# Fitting a nanobody to a bacterial DUF493 protein

A glutamine just past the end of a helix is the landmark of this site on a bacterial DUF493 domain-containing protein. An acidic loop residue follows it, and beside it lie helices carrying both hydrophobic and charged side chains. The binder is a nanobody, numbered sequentially along its chain. Every structure and every conclusion about binding here comes from computation, not measurement.

Target sequence: MEETENKLHLEYPCAWIYKIIGTDEDEMRMAIDEIIQDRNCLVTFSRSSRNNSYRCLNVEVIVESESHRQTLYELLKAHRAIKIIL

Starting nanobody: DVQLVESGGGLVHPGGSLRLSCAASGRTDGITLMGWFRQAPGKDREFVAAILWKSGRPYYADSVQGRFTISRDNDKNSVYLQMNSLKPEDTAVYYCAAFMRSLRGGRYVFPDYWGRGTQVTVSS

Backbone model:
């Protein structure tokens, strides 16, 4: 029997980068603070869109488990300040 | 550590409602959020809803938005999931989860704890 098909296999804990896109960087950073709650989280500005309408932030987090990684993804995805999560 | 006990699952007809409860006990002072995940046979566990412990702000998967409501009772360290307008595709084992933040050796760690699950079956 092979490993589970179509699943990403990661060894935890590991570093993970969420790429998030929104229109208000301050609100995005507030969302990150509220959801991640880890002061060792690294947030870097990636790039604005061509029209300066969007901000892209990289959020590097040490994730402890697949469920931790998935939960953070889902909360970021669902937050109103975050329009797209890659 | 943290123990989670779910209740409220059962069998219901399509269009019906159920309310799930989850009580956390033990070392609960580090909880950052609690929530619900579900797993249907042969499928991966998927996110349903969560509530941030400090703010009380709820979050929902797209598939349940508008039909499910998560709420909390901080005094009882409990969360509830009101599930309305249930559909056959909501059939799954529903797991309560609690996510923690602890300081260990100058670093934050984020352990997660899970209940045993409660079966929800939506069937004609």

In the starting model, binder T32, R101 and F110 gather around that glutamine, target Q37. CDR2 engages target E34, while L33, F99 and the framework cover the helix running from target S67 to A78. Residues belong to the binder unless marked as the target's. Each variant is made from, and compared with, the working design, meaning the best so far.

## Variant 1: F110V

F110V probably leaves the binder holding the target far less tightly. In CDR3, F110 lies against target Q37, D38, E64 and H68, bridging loops and helix. With valine, the complex cannot be modelled reliably, which suggests that a short, branched side chain cannot replace the broad ring.

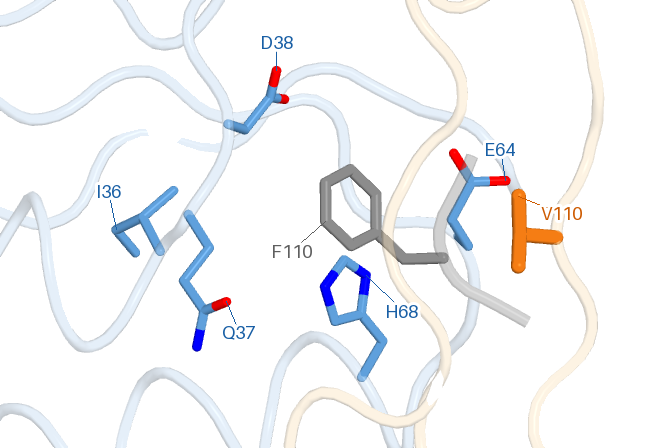
F110V, laid onto the earlier pose near target Q37, D38, E64 and H68, with the old side chain gray, the new one orange and target residues blue. These views use one predicted model apiece and draw its polar contacts as dashes; a bond that most other predictions lack is treated as absent in the text.

## Variant 2: S55D

S55D is a large predicted loss for binding. S55, in CDR2, hydrogen-bonds to target E34, and the aspartate variant yields no trustworthy binding geometry. The likely trouble is that a hydrogen-bond donor has become a negative charge facing another carboxylate.

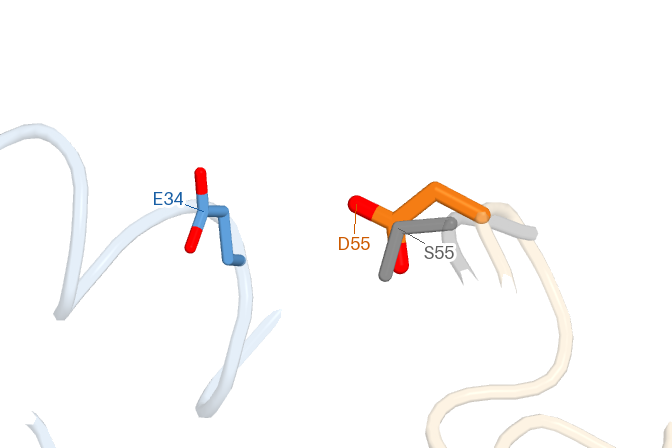
S55D beside target E34.

## Variant 3: D112E

Against the working design, the computed outcome for D112E is a large gain. Both acids at this CDR3 position hydrogen-bond to target S65, and Y108 now settles against target D38. Glutamate's extra methylene may preserve the bond while letting the loop sit more comfortably. D112E is carried forward.

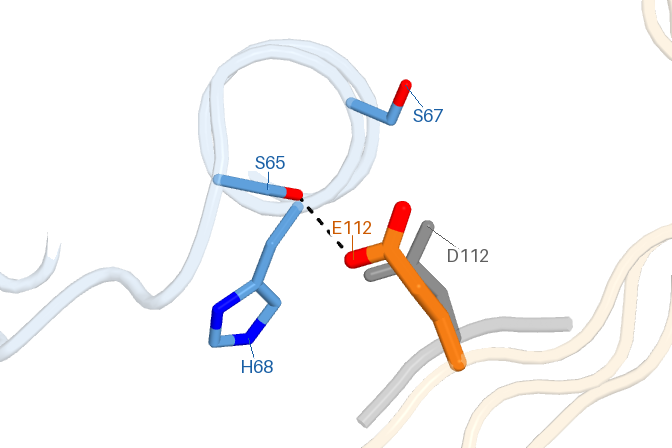
D112E with target S65, S67 and H68.

## Variant 4: V109P

With V109P, the binder is expected to bind worse. V109, in CDR3, only grazes target E64, and proline makes no lasting contact. The whole pose moves: P111 reaches target E64, but T32 and R101 let go of target Q37, and D62 loses its salt bridge to target K77. Proline probably constrains the backbone unhelpfully just ahead of F110. Valine stays.

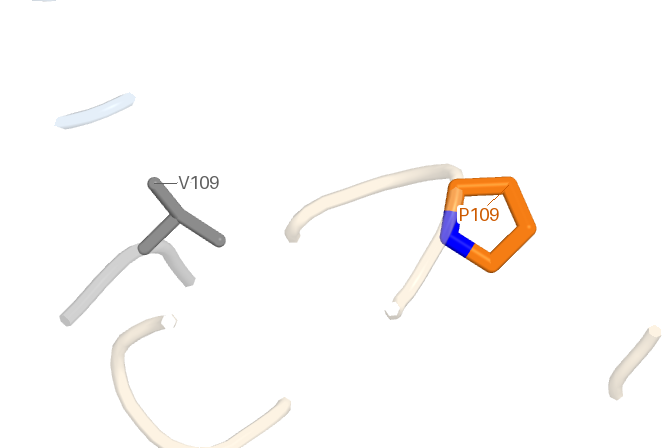
V109P, with the old binder laid onto the new pose and no target residue close enough to draw.

## Variant 5: L52I, R107L and F110L

Together, L52I, R107L and F110L are predicted to be strongly unfavorable. In CDR2, I52 keeps target E34 but gives up L75. In CDR3, L107 loses arginine's faint contacts, and L110 touches target E64 instead of Q37, D38 and H68. Y59 gains a hydrogen bond to target E34, but the Y108 contacts and D62 salt bridge disappear. Losing the ring is a plausible cause, though this variant cannot separate the mutations. None is kept.

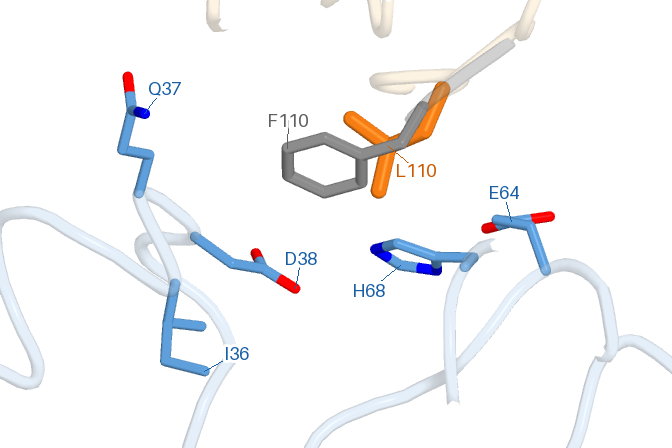
F110L near target Q37, D38, E64 and H68.

## Variant 6: L103N, R107F and F110H

Modelled binding after L103N, R107F and F110H, all in CDR3, is weaker. Positions 103 and 107 remain marginal, brushing target R39 and N40 respectively. H110 stays against target D38 and H68 and adds hydrogen bonds to target D38 and, through backbone, E64, but leaves target Q37. The polar gains may not repay that loss, although the other mutations could contribute. The working design stands.

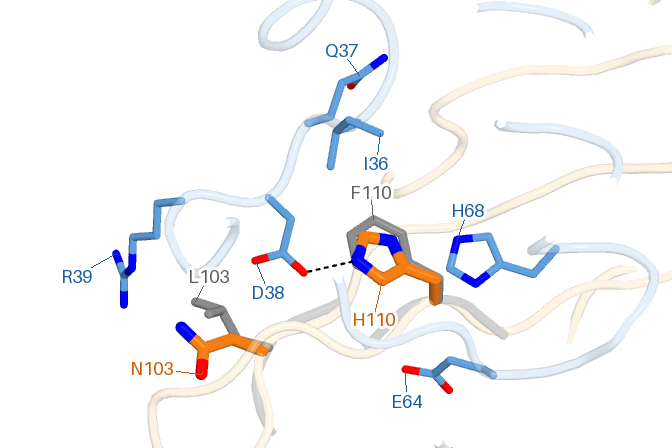
F110H and L103N with target Q37, D38, R39, E64 and H68.

## Variant 7: T32A

T32A probably leaves the binder holding the target more tightly. In CDR1, threonine rests against target Q37, whereas alanine makes a backbone hydrogen bond to it. The smaller side chain may allow the main chain a closer approach. Framework F37 also meets target T71, and R107 forms a salt bridge with target E64. T32A joins the working design.

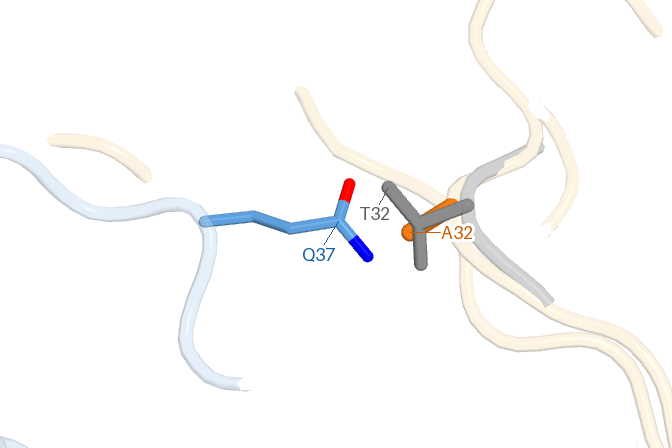
T32A beside target Q37.

## Variant 8: F110L

F110L alone is a large predicted loss. Phenylalanine covers target Q37, D38 and H68, but with leucine no dependable complex emerges. This mutation could therefore account for variant 5 by itself. Hydrophobicity seems insufficient here without the ring's size and flatness.

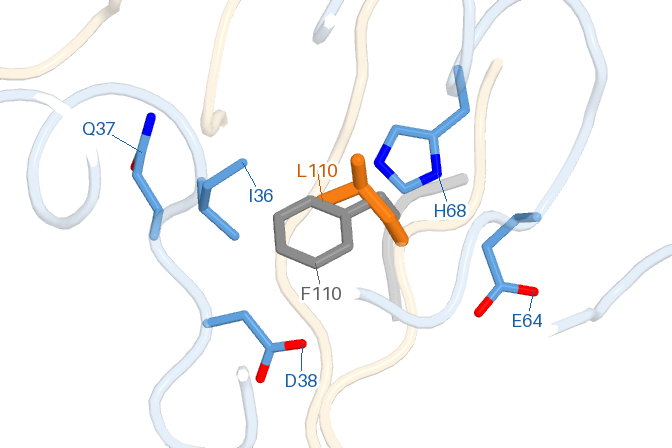
F110L with target Q37, D38, E64 and H68.

## Variant 9: F110Y

For F110Y, the predicted outcome relative to the working design is a loss. Tyrosine keeps target H68, touches E64 and hydrogen-bonds to the backbone of Q37, but no longer lies against Q37 and D38. Binder F37 also leaves target T71. Satisfying the hydroxyl may pull the ring from its best position, so phenylalanine stays.

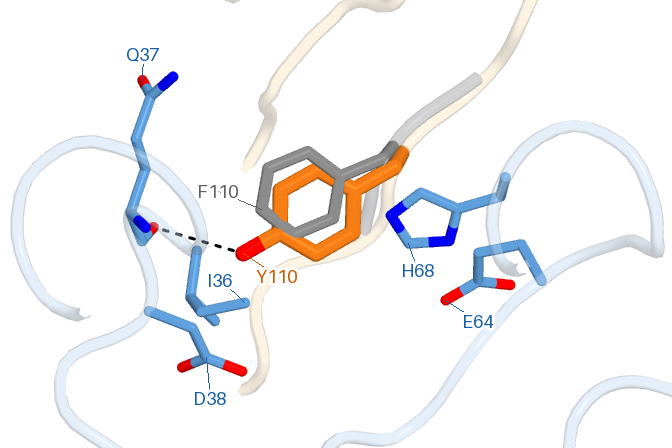
F110Y among target I36, Q37, D38, E64 and H68.

## Variant 10: Y59G, S102R and L103I

If Y59G, S102R and L103I are made together, the binder is expected to bind better. Y59, in CDR2, hydrogen-bonds to target E34 and covers I35, L75, A78 and H79; glycine only skims that surface. CDR3 positions 102 and 103 make no persistent contact before or after.

The neighbors rearrange. A50 meets target L75, F47 shifts from target L75 to T71, F37 moves from target T71 to S67, and the R107 salt bridge goes. Removing tyrosine's bulk may let the nanobody reseat on the helix, but no mutation can be credited individually. All three are carried forward.

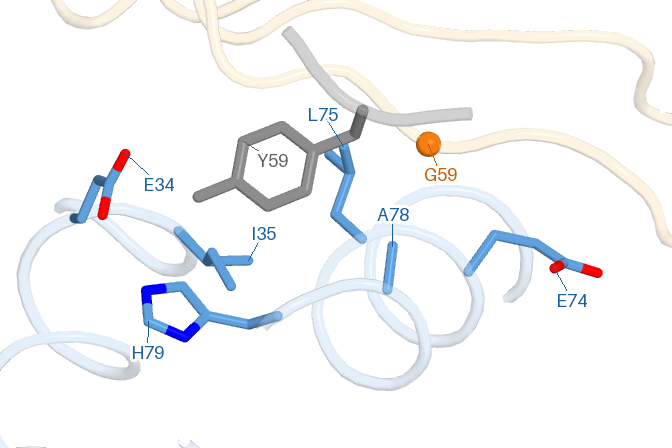
Y59G with target E34, I35, E74, L75, A78 and H79.

## Variant 11: F99Y

F99Y has no appreciable predicted effect. This CDR3 phenylalanine lies against target S67 and H68. Tyrosine gives up S67 but keeps H68 and hydrogen-bonds to its backbone, apparently an even trade. F99 is retained.

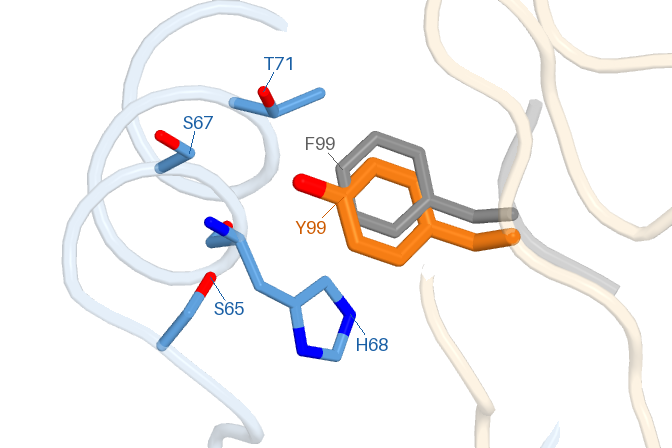
F99Y with target S65, S67, H68 and T71.

## Variant 12: L33I

Computed binding after L33I is about the same. In CDR1, leucine touches target T71; isoleucine adds target L75, and F99 also reaches target T71. Either isomer seems to suit this patch, and the extra contacts bring no clear benefit. L33 stays.

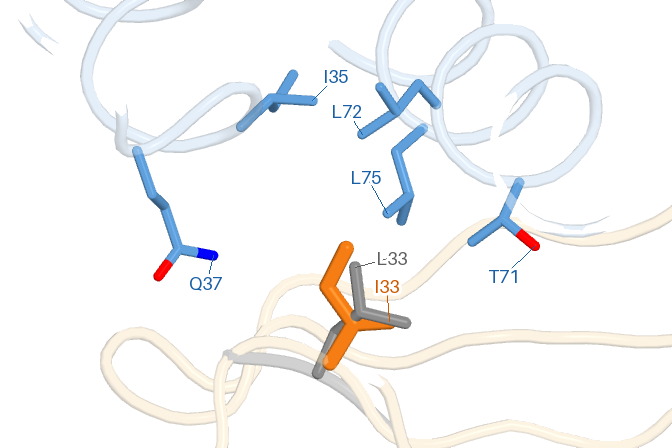
L33I near target I35, T71, L72 and L75.

## Variant 13: Y108F

Y108F probably leaves the binder holding the target just as tightly. Either ring at this CDR3 position rests against target D38, so the hydroxyl looks dispensable. R101 loses its close fit against target Q37 at little apparent cost. The working design keeps tyrosine.

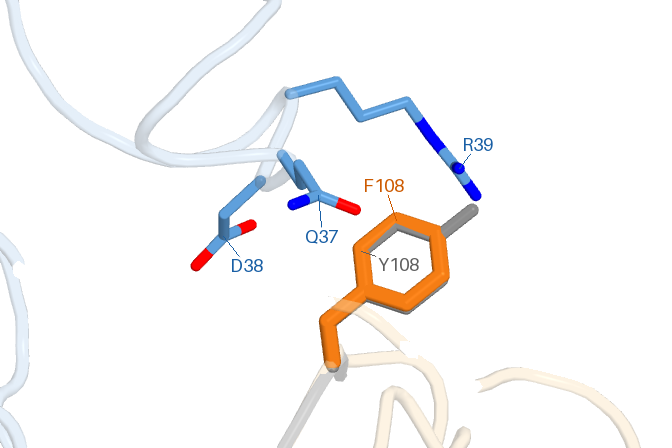
Y108F with target Q37, D38 and R39.

## Variant 14: F110D

F110D is a predicted loss for binding. Phenylalanine's contacts with target Q37, D38 and H68 vanish, as does the backbone hydrogen bond to target E64. Aspartate stays clear of the target, plausibly repelled by those acids. R101 loses its hydrogen bond to target Q37, and Y108 leaves target D38. R102 moves against target D38 and I62 and forms a salt bridge with E64, perhaps cushioning the loss. F110 is retained.

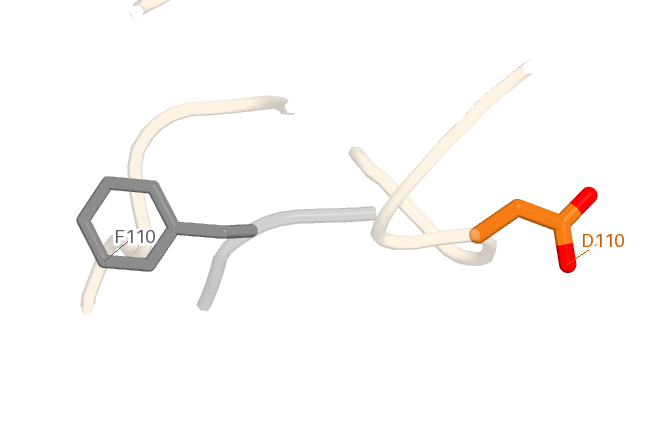
F110D, with the old binder laid onto the new pose and no target residue near enough to draw.

## Variant 15: R107L

Measured against the working design in the model, R107L is a wash. R107 no longer has a stable partner, and leucine merely brushes target N40. This CDR3 position appears peripheral in the present pose, and arginine stays.

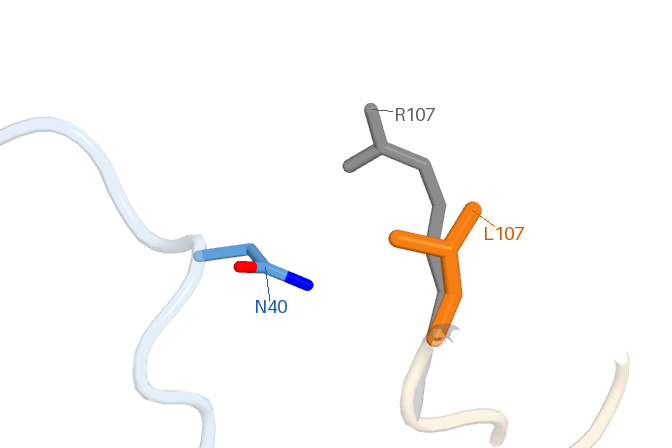
R107L near target N40.

## Variant 16: L33M, G59K and F110Y

With L33M, G59K and F110Y, the binder is expected to bind far worse. M33 trades target T71 for L75, which K59 also contacts. Y110 keeps target H68 but replaces the other phenylalanine contacts with hydrogen bonds to the backbone of target I36 and Q37. F99 gains target T71, while the helix contacts that F37, F47 and A50 acquired in variant 10 are lost. Longer side chains at 33 and 59 may undo that seating, compounding the cost seen with F110Y alone, but their shares cannot be separated. None is kept.

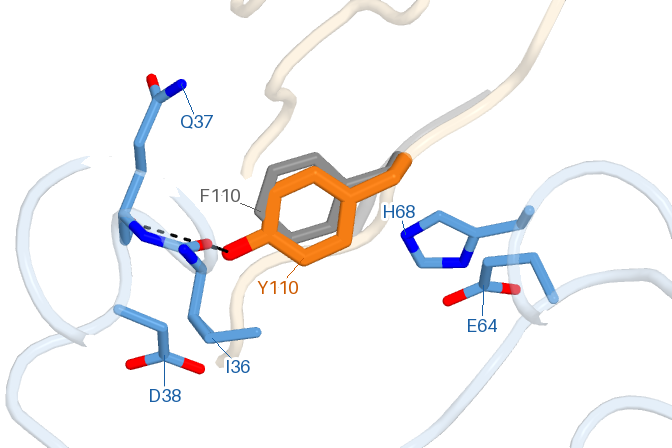
F110Y with target I36, Q37, D38, E64 and H68.

## The final design

The best design is variant 10, carrying T32A, Y59G, S102R, L103I and D112E. It is predicted to bind far better than the starting nanobody, with a confidently modelled interface.

Final nanobody: DVQLVESGGGLVHPGGSLRLSCAASGRTDGIALMGWFRQAPGKDREFVAAILWKSGRPGYADSVQGRFTISRDNDKNSVYLQMNSLKPEDTAVYYCAAFMRRIRGGRYVFPEYWGRGTQVTVSS

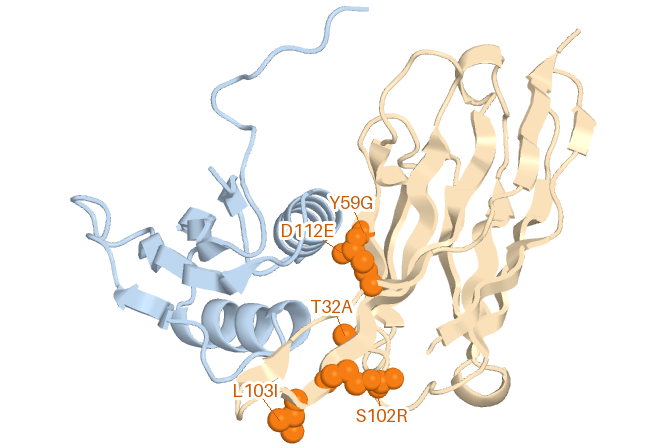
The final complex, with the target pale blue, the binder pale orange and side chains that differ from the start as orange spheres.

## What this target wants

Above all, the predictions favor phenylalanine at 110, spread over target Q37, D38 and H68. Aliphatic, acidic and more polar aromatic replacements all appear in poorer variants, even when they add hydrogen bonds. Around it, the models favor alanine at 32 and glutamate at 112, bonded to target Q37 and S65 respectively. They also retain R101 at the backbone of target Q37 and a ring, tyrosine or phenylalanine, at 108.

Target E34 is met by the donor S55 and the positive R57, with L52 alongside. The long helix takes mostly hydrophobic cover from F37, F47, A50, W114, leucine or isoleucine at 33 and either ring at 99, while D62 pairs with target K77. Glycine at 59 belongs to the favored combination, though it is never tested alone.

The predictions argue against new acids at 55 or 110, where they face target carboxylates, against proline at 109, and against trading a well-seated ring for an extra hydrogen bond at 110.